User: How can an antibody grip a largely helical surface where charged side chains lie among tyrosine, proline and leucines? Covering the greasy parts risks burying charges without partners. The target is a PF04359 family protein from Bacteriovoracales.

Target: MSEIFKTIVRVPKKESAYFYFQLEANEGLCFYSTIEGDKHEGHRDIIVQAHPSLEPEVKYLLNKLAQEIDLQFID

Starting antibody Fv: VH: QVQLVQSGAEVKKPGASVKVSCKASGYTRGMNYIEWVRQAPRQGLEWMGEIDITGDSKRLNQKFKDRVTMTRDTSTSTVYMELSSLRSEDTAVYYCARLIIDDIADYWGQGTLVTVSS VL: DIVMTQTPLSLSVTPGQPASISCRSSQSLLAILGVTMLYWYLHKPGQPPQLLIYEMSNRASGVPDRFSGSGSGTDFTLKISRVEAEDVGVYYCMQRKQSPFTFGGGTKVEIK

Modelled complex:
């Protein structure tokens, strides 16, 4: 049994609502949670998690979003 | 300009290991996965796994999990595929590749022939 | 693992005539994202594989429009409307729906 897929992304605060909408538009794909207390003003750090079988789809979505918004992969 | 340059051909004996390198260049946004695909003589293509150059993520084909190790050197943008306990059926051309989903293009290294013979 | 079955194993085509290659997957390749994760590659002698079709029906950059892909969630077809000498090689379908990614067994296309 593979471990849960997890990645951490950094999203500009102004783009976070769009980011959330894109994840939520794909019901059942993944879930996310915001890391609080970050000193990086203007950004949100977001944990994205998914069942291992859905990792290719989540990577696909996140890579597409990285072309549209200033999305950084931080692990 | 995205390019993938692989290390040269290798001849190995059964039971040995081989480590093939793949140096990536060129900027891309998003996750930067390098995949490894091999082709044995007169056989089809076989996916071995993938590794992110910039993060901690990797995924190995369970068929090879015990014998394949993938590592990276982020300072040189190089990934490595090491296959251990070599058998004659591991004789193949090994390719690294990078699929760039949003550019609708993929990029392949030139291939590395690994020959396993007694 | 998702098994990809290609037919035919080989195809001998008169130049200028159409060719059709079938690929069947053991599971649906339709993603939650609404994208069908089916890819077609051409492997010419002496060259690395090259991407022809991504996500079932879309041509990759620089691929001539004589190549087209179609299908359902489990049954897929690559068509070449007019085969040219440069189209010789082995064609593979590949799924990226579920790890490990898997290829079909290949279809060799050659000119009569």
């Amino acid at each position: 049994m593979s471990e849960i897929f997890k990645t951490i992304v950094r999203v500009p605060k102004k783009e976070s609502a769009y980011f959330y909408f894109q994840l939520e538009a794909n019901e059942g794909l993944c879930f996310y949670s915001t890391i609080e207390g970050d000193k990086h003003e203007g950004h949100r750090d977001i944990i994205v998690q998914a069942h291992p079988s859905l990792e290719p789809e989540v990577k696909y979505l996140l890579n597409k979003l990285a072309q549209e918004i200033d999305l950084q992969f931080i692990d | 300009q995205v390019q993938l340059v692989q290390s040269g051909a290798e001849v190995k004996k059964p039971g040995a290991s081989v480590k093939v390198s793949c140096k990536a260049s060129g900027y891309t946004r998003g996750m930067n996965y390098i995949e490894w695909v091999r082709q044995a003589p007169r056989q089809g293509l076989e996916w071995m796994g993938e590794i992110d150059i910039t993060g901690d993520s990797k995924r190995l084909n369970q068929k090879f999990k015990d014998r394949v190790t993938m590592t990276r050197d982020t300072s040189t943008s190089t990934v490595y595929m090491e296959l251990s306990s070599l058998r004659s059926e591991d004789t193949a051309v090994y390719y690294c590749a990078r699929l760039i989903i949003d550019d609708i293009a993929d990029y392949w290294g030139q291939g590395t022939l690994v020959t396993v013979s007694s | 693992d998702i098994v990809m079955t290609q037919t035919p194993l080989s195809l001998s085509v008169t130049p200028g005539q159409p060719a059709s290659i079938s690929c069947r997957s053991s599971q649906s390749l339709l993603a939650i994202l609404g994208v069908t994760m089916l890819y077609w590659y051409l492997h010419k002698p002496g060259q690395p594989p090259q991407l022809l079709i991504y996500e079932m029906s879309n041509r990759a950059s620089g691929v001539p429009d004589r190549f087209s892909g179609s299908g359902s969630g489990t049954d897929f077809t690559l068509k070449i409307s007019r085969v040219e000498a440069e189209d010789v090689g082995v064609y593979y379908c590949m799924q990226r729906k579920q790890s490990p990614f898997t290829f079909g067994g290949g279809t060799k296309v050659e000119i009569k």

Reply: It takes a match of both shape and charge. Initially, the first light-chain binding loop lies against target L29, E57 and Y60, while the heavy chain meets target E55, K59, N63 and Q67. Numbering is sequential along each chain, and antibody residues are marked heavy or light. All structures and outcomes here are computed predictions, untested by experiment.

User: Do heavy G30->W and R59->Y together make the antibody stickier to the target?

Reply: No, it is predicted to be less sticky. Heavy G30 grazes the target and heavy R59 forms a salt bridge with target E55, but the candidate cannot be placed reliably. Added bulk or lost charge could be responsible.

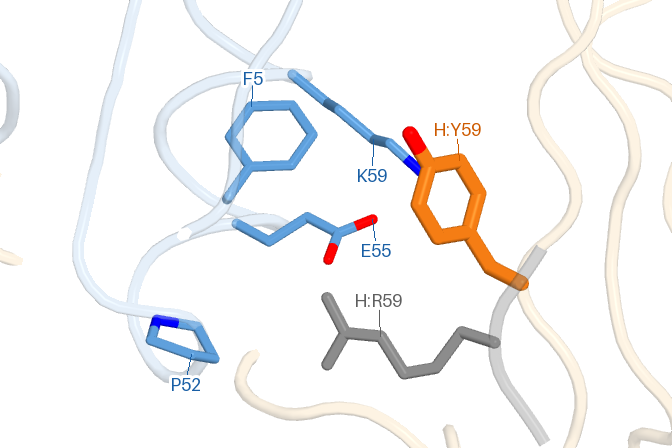
Heavy R59->Y near target E55 and K59, with the old side chain gray, the new one orange and target residues blue. In every panel, a dashed line is a polar contact in that particular model; the text follows the consensus of the predictions, so the two can differ.

User: Suppose heavy R29->Q and D56->R are present. Is it a poorer binder?

Reply: Yes, a poorer one in the model. Heavy R29 hydrogen-bonds to the backbone of target A66 and I69, whereas glutamine makes no lasting contact. Heavy R56 now rests against target D75, apparently without compensating. The start remains the current lead.

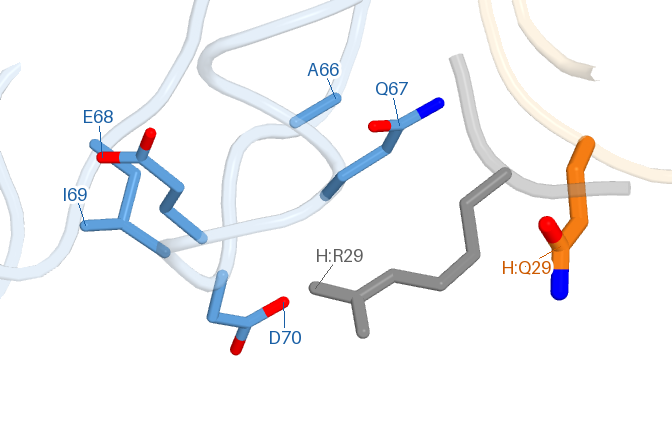
Heavy R29->Q beside target A66, Q67 and I69.

User: Do heavy I101->L and D102->Y reduce affinity?

Reply: No, they raise predicted affinity, and both enter the current lead. Heavy 101 still touches target Y60, and heavy 102 keeps target Q67 while leaving K64. Leucine may fit better, or tyrosine may be easier to bury than aspartate, but neither mutation is isolated.

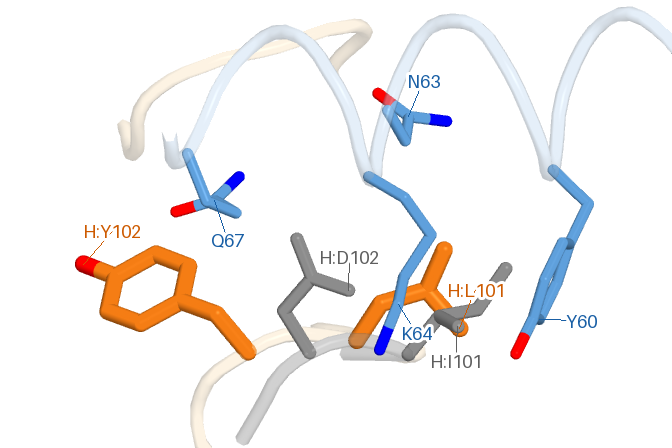
Heavy I101->L and D102->Y with target Y60, K64 and Q67.

User: What is your best estimate for heavy G30->N with R59->E: is binding strengthened, weakened or preserved?

Reply: Greatly weakened, by this estimate. No dependable arrangement emerges. Glutamate would turn the salt bridge to target E55 into a repulsion, and asparagine may crowd target N63, A66 and F73, which the glycine skims.

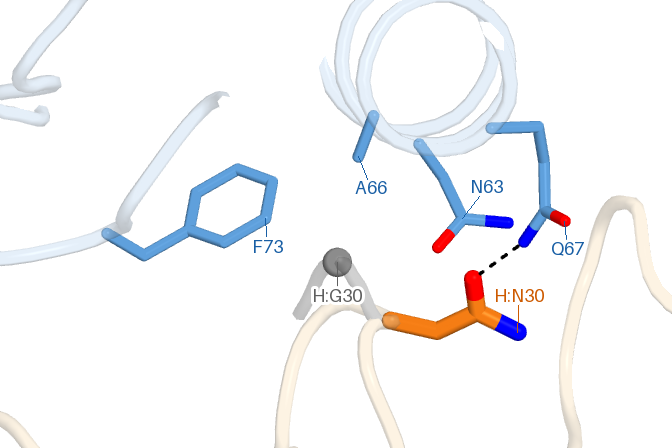
Heavy G30->N near target N63, A66 and F73.

User: Does heavy G30->M alone make it stickier?

Reply: No, less sticky, as modelled. The antibody docks differently, with methionine brushing target N26, E27 and L29 instead of the glycine's neighbors. This suggests the original arrangement has little room for a side chain there.

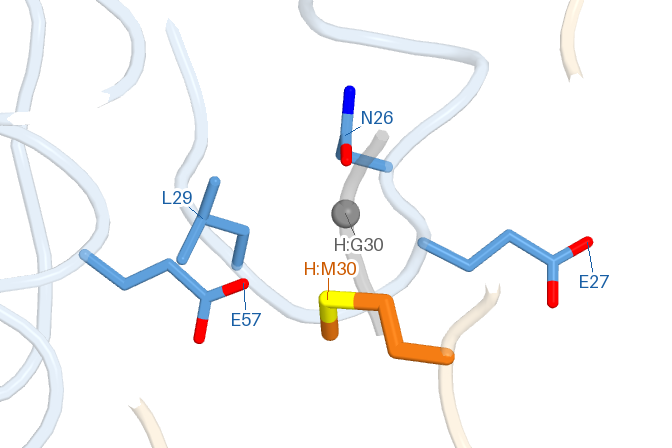
Heavy G30->M near target N26, E27 and L29, with the old binder overlaid on the new pose.

User: Suppose it carries heavy E50->M. Does it become a poorer binder?

Reply: Yes, a far poorer one is predicted. Heavy E50 sits near the like-charged target E55 but pairs with target K59. With methionine the docking becomes uncertain, so that salt bridge probably outweighs the repulsion.

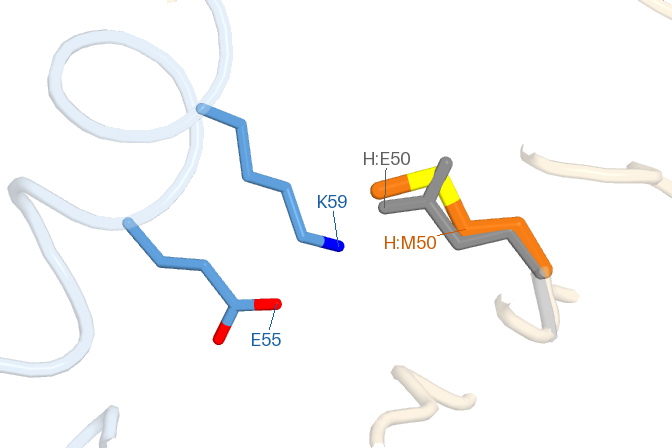
Heavy E50->M by target E55 and K59, with the candidate overlaid on the earlier pose.

User: Does heavy D56->Y reduce affinity?

Reply: No, computed affinity stays about level. Tyrosine removes a negative charge near target D75 but hardly reaches that residue, and heavy R29 loses its backbone hydrogen bond to target Q67. These effects may cancel, and the mutation is not kept.

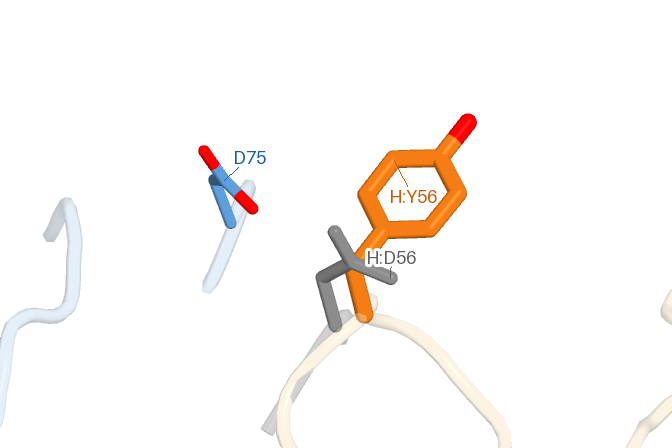
Heavy D56->Y beside target D75.

User: Would you estimate that light M37->F strengthens, weakens or preserves binding?

Reply: Strengthens, by this prediction, and it joins the current lead. Methionine contacts target Y60, while phenylalanine also reaches P56 and E57, plausibly because its flat ring covers more of the helix. Elsewhere, heavy R29 gains a salt bridge with target D70, and light E55 loses its hydrogen bond to target Y60.

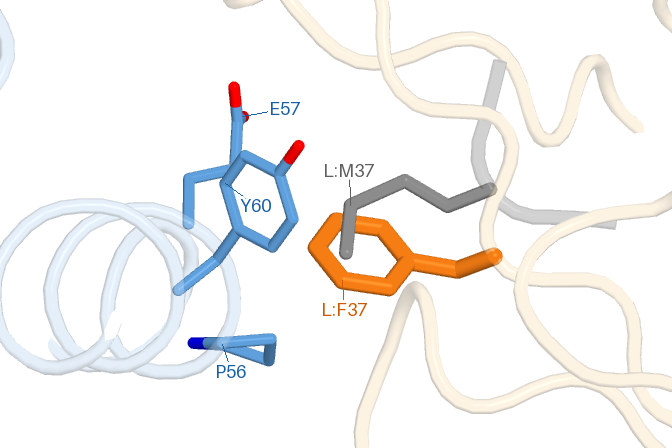
Light M37->F with target P56, E57 and Y60.

User: Do light V35->A and F37->L make it stickier?

Reply: No, it is expected to be much less sticky. Both original side chains lean on target Y60, and shrinking them may leave its ring poorly supported. The candidate has no reliable placement to confirm this.

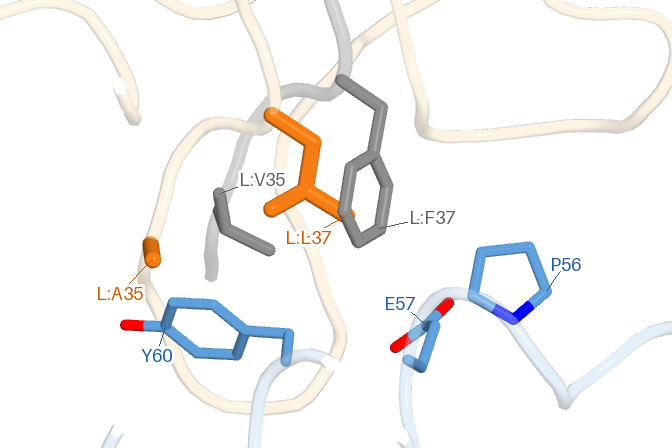
Light V35->A and F37->L near target P56, E57 and Y60.

User: Suppose heavy S57->G and light V35->L are introduced. Is binding poorer?

Reply: Yes, far poorer in the prediction. Heavy S57 only skims target F5 and E55, while light V35 rests on target Y60. Glycine might loosen its loop, or leucine might fit badly, but the new contacts are too uncertain to say.

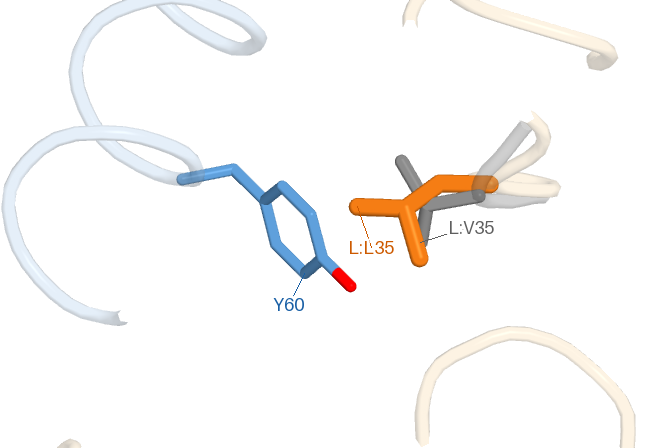
Light V35->L by target Y60, with the candidate overlaid on the earlier pose.

User: Do heavy Y102->H and light L33->F reduce affinity?

Reply: Yes, modelled affinity falls sharply. The antibody sits differently: heavy 102 moves from target A66 and Q67 to L54 and E57, and light 33 leaves target L29, Y60 and L61 for a patch including F5 and F73. Phenylalanine may not fit the leucine's niche, though histidine could also contribute.

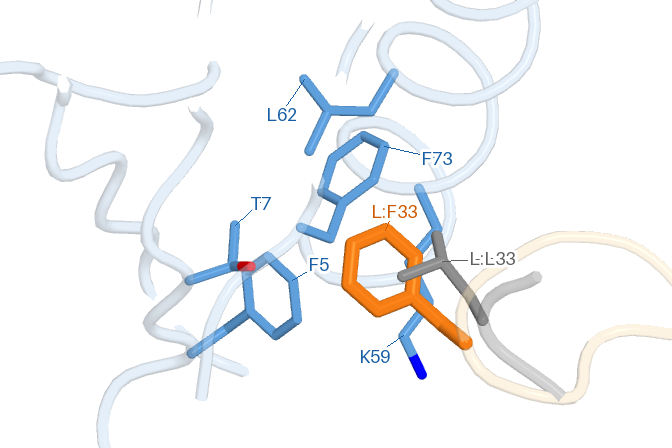
Light L33->F near target F5, K59 and F73, with the old binder overlaid on the new pose.

User: What is your estimate for light S99->Y: stronger, weaker or unchanged binding?

Reply: Stronger, as computed, and the current lead takes it on. Serine has no steady partner, whereas tyrosine lies against target E55 and P56 and hydrogen-bonds to K59. A ring tipped with a hydroxyl seems well suited to a proline flanked by charges.

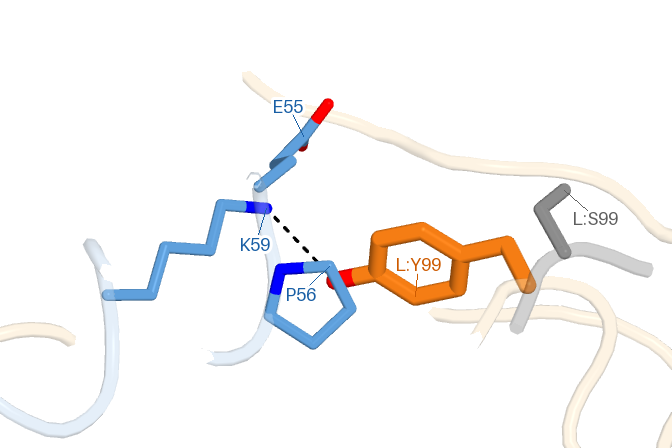
Light S99->Y with target E55, P56 and K59.

User: Does light F37->I make it stickier?

Reply: No, the prediction is less sticky. Isoleucine still touches target Y60, but light L33 loses target N26 and L29 and its backbone hydrogen bond to E57. The branched side chain may shift the loop, at a cost that new salt bridges elsewhere do not repay.

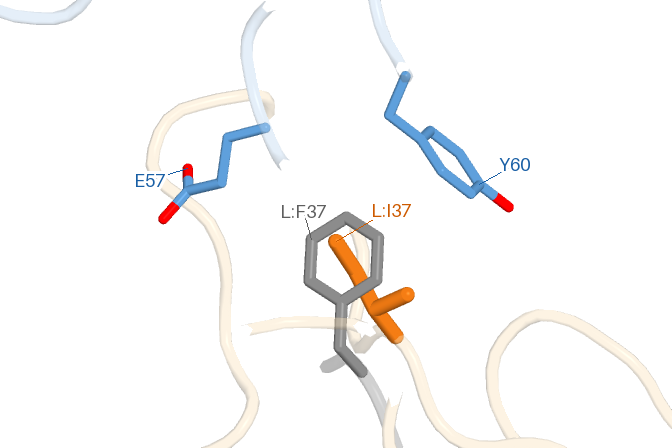
Light F37->I beside target E57 and Y60.

User: Suppose light L33->I and K97->L are present. Is it a poorer binder?

Reply: No, it is predicted to be about as good, and neither is retained. Light I33 keeps the backbone hydrogen bond to target E57 but stops packing against E57 and L61. Light L97 presses on target E57, which lysine only grazes, perhaps offsetting that loss.

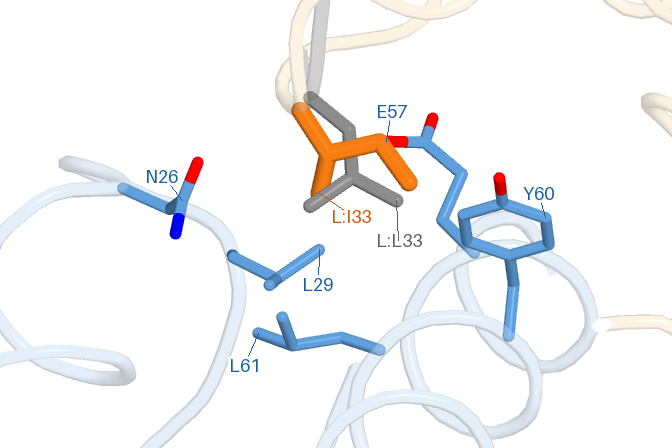
Light L33->I among target L29, E57, Y60 and L61.

User: Does heavy Y102->G reduce affinity?

Reply: No, it leaves predicted affinity roughly as is. Tyrosine lies against target N63 and Q67, while glycine scarcely meets Q67. The ring thus looks dispensable, hinting that heavy L101 or removal of the aspartate explains the earlier gain. The current lead keeps tyrosine.

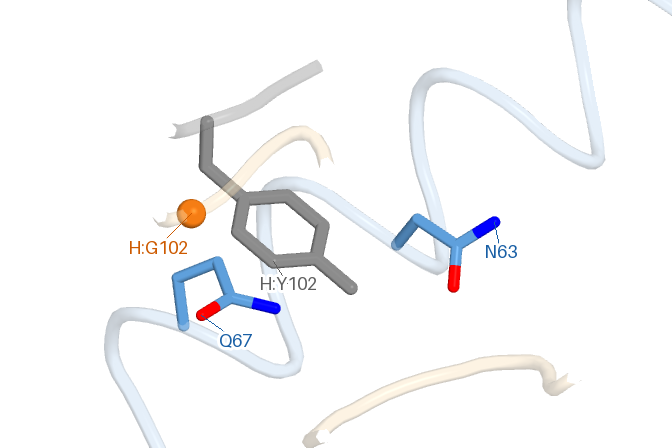
Heavy Y102->G near target N63 and Q67.

User: By your best estimate, do light L33->Y and F37->W strengthen, weaken or preserve binding?

Reply: They weaken it greatly, by this prediction. Light Y33 loses the leucine's contact with target L61, light W37 touches target E57 as well as Y60, and light I32 loses target N26. The larger rings may strain the fit, but these modest contact changes do not fully explain the drop.

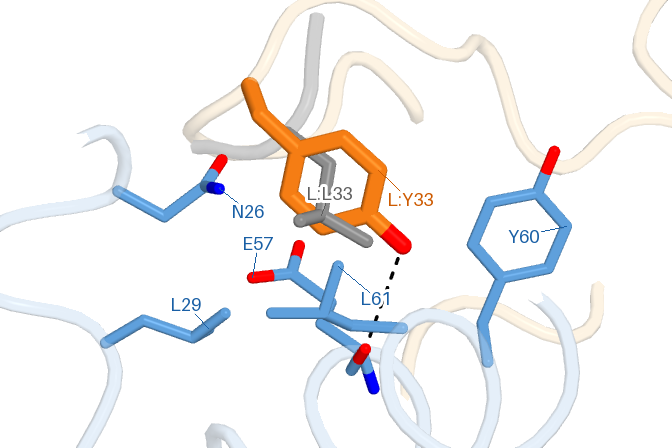
Light L33->Y among target N26, L29, Y60 and L61.

User: Does light Y99->V make it stickier?

Reply: No, far less sticky in the model. Valine gives up the tyrosine's contacts with target E55, P56 and K59, and heavy Y33 also loses its hydrogen bond to target K59. Like serine, valine is probably too short to reach.

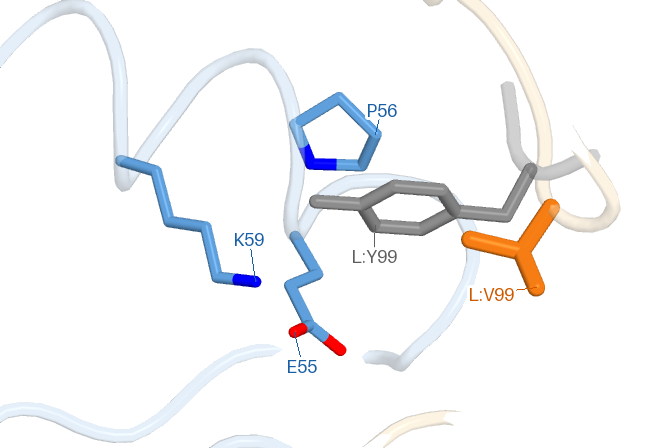
Light Y99->V by target E55, P56 and K59.

User: Which candidate ranks best overall?

Reply: The one carrying heavy I101->L and D102->Y with light M37->F and S99->Y. It is predicted to bind far better than the start, and its interface is modelled with confidence.

Sequence: VH: QVQLVQSGAEVKKPGASVKVSCKASGYTRGMNYIEWVRQAPRQGLEWMGEIDITGDSKRLNQKFKDRVTMTRDTSTSTVYMELSSLRSEDTAVYYCARLILYDIADYWGQGTLVTVSS VL: DIVMTQTPLSLSVTPGQPASISCRSSQSLLAILGVTFLYWYLHKPGQPPQLLIYEMSNRASGVPDRFSGSGSGTDFTLKISRVEAEDVGVYYCMQRKQYPFTFGGGTKVEIK

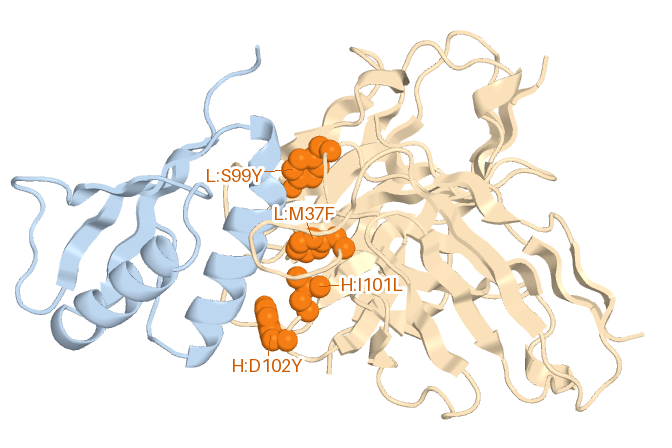
The whole complex, with the target pale blue, the antibody pale orange and side chains that differ from the start as orange spheres.

User: What does this target want from a binder?

Reply: The predictions favor snug nonpolar packing around target Y60, supplied by heavy L101 and light L33, V35 and F37. Phenylalanine is the best option tried at light 37, and light 33 appears to prefer a medium aliphatic side chain, with its backbone and that of light I32 hydrogen-bonding to target E57.

They also favor partners for the neighboring charges: an acid at heavy 50 for target K59, probably a base at heavy 59 for target E55, and tyrosine at light 99 to cover target P56 while bonding to K59. Heavy 56 and 102 look more tolerant.

The predictions argue against removing those partners, enlarging heavy G30, putting rings at light 33 or resizing light V35, although the last two cautions rest only on paired mutations.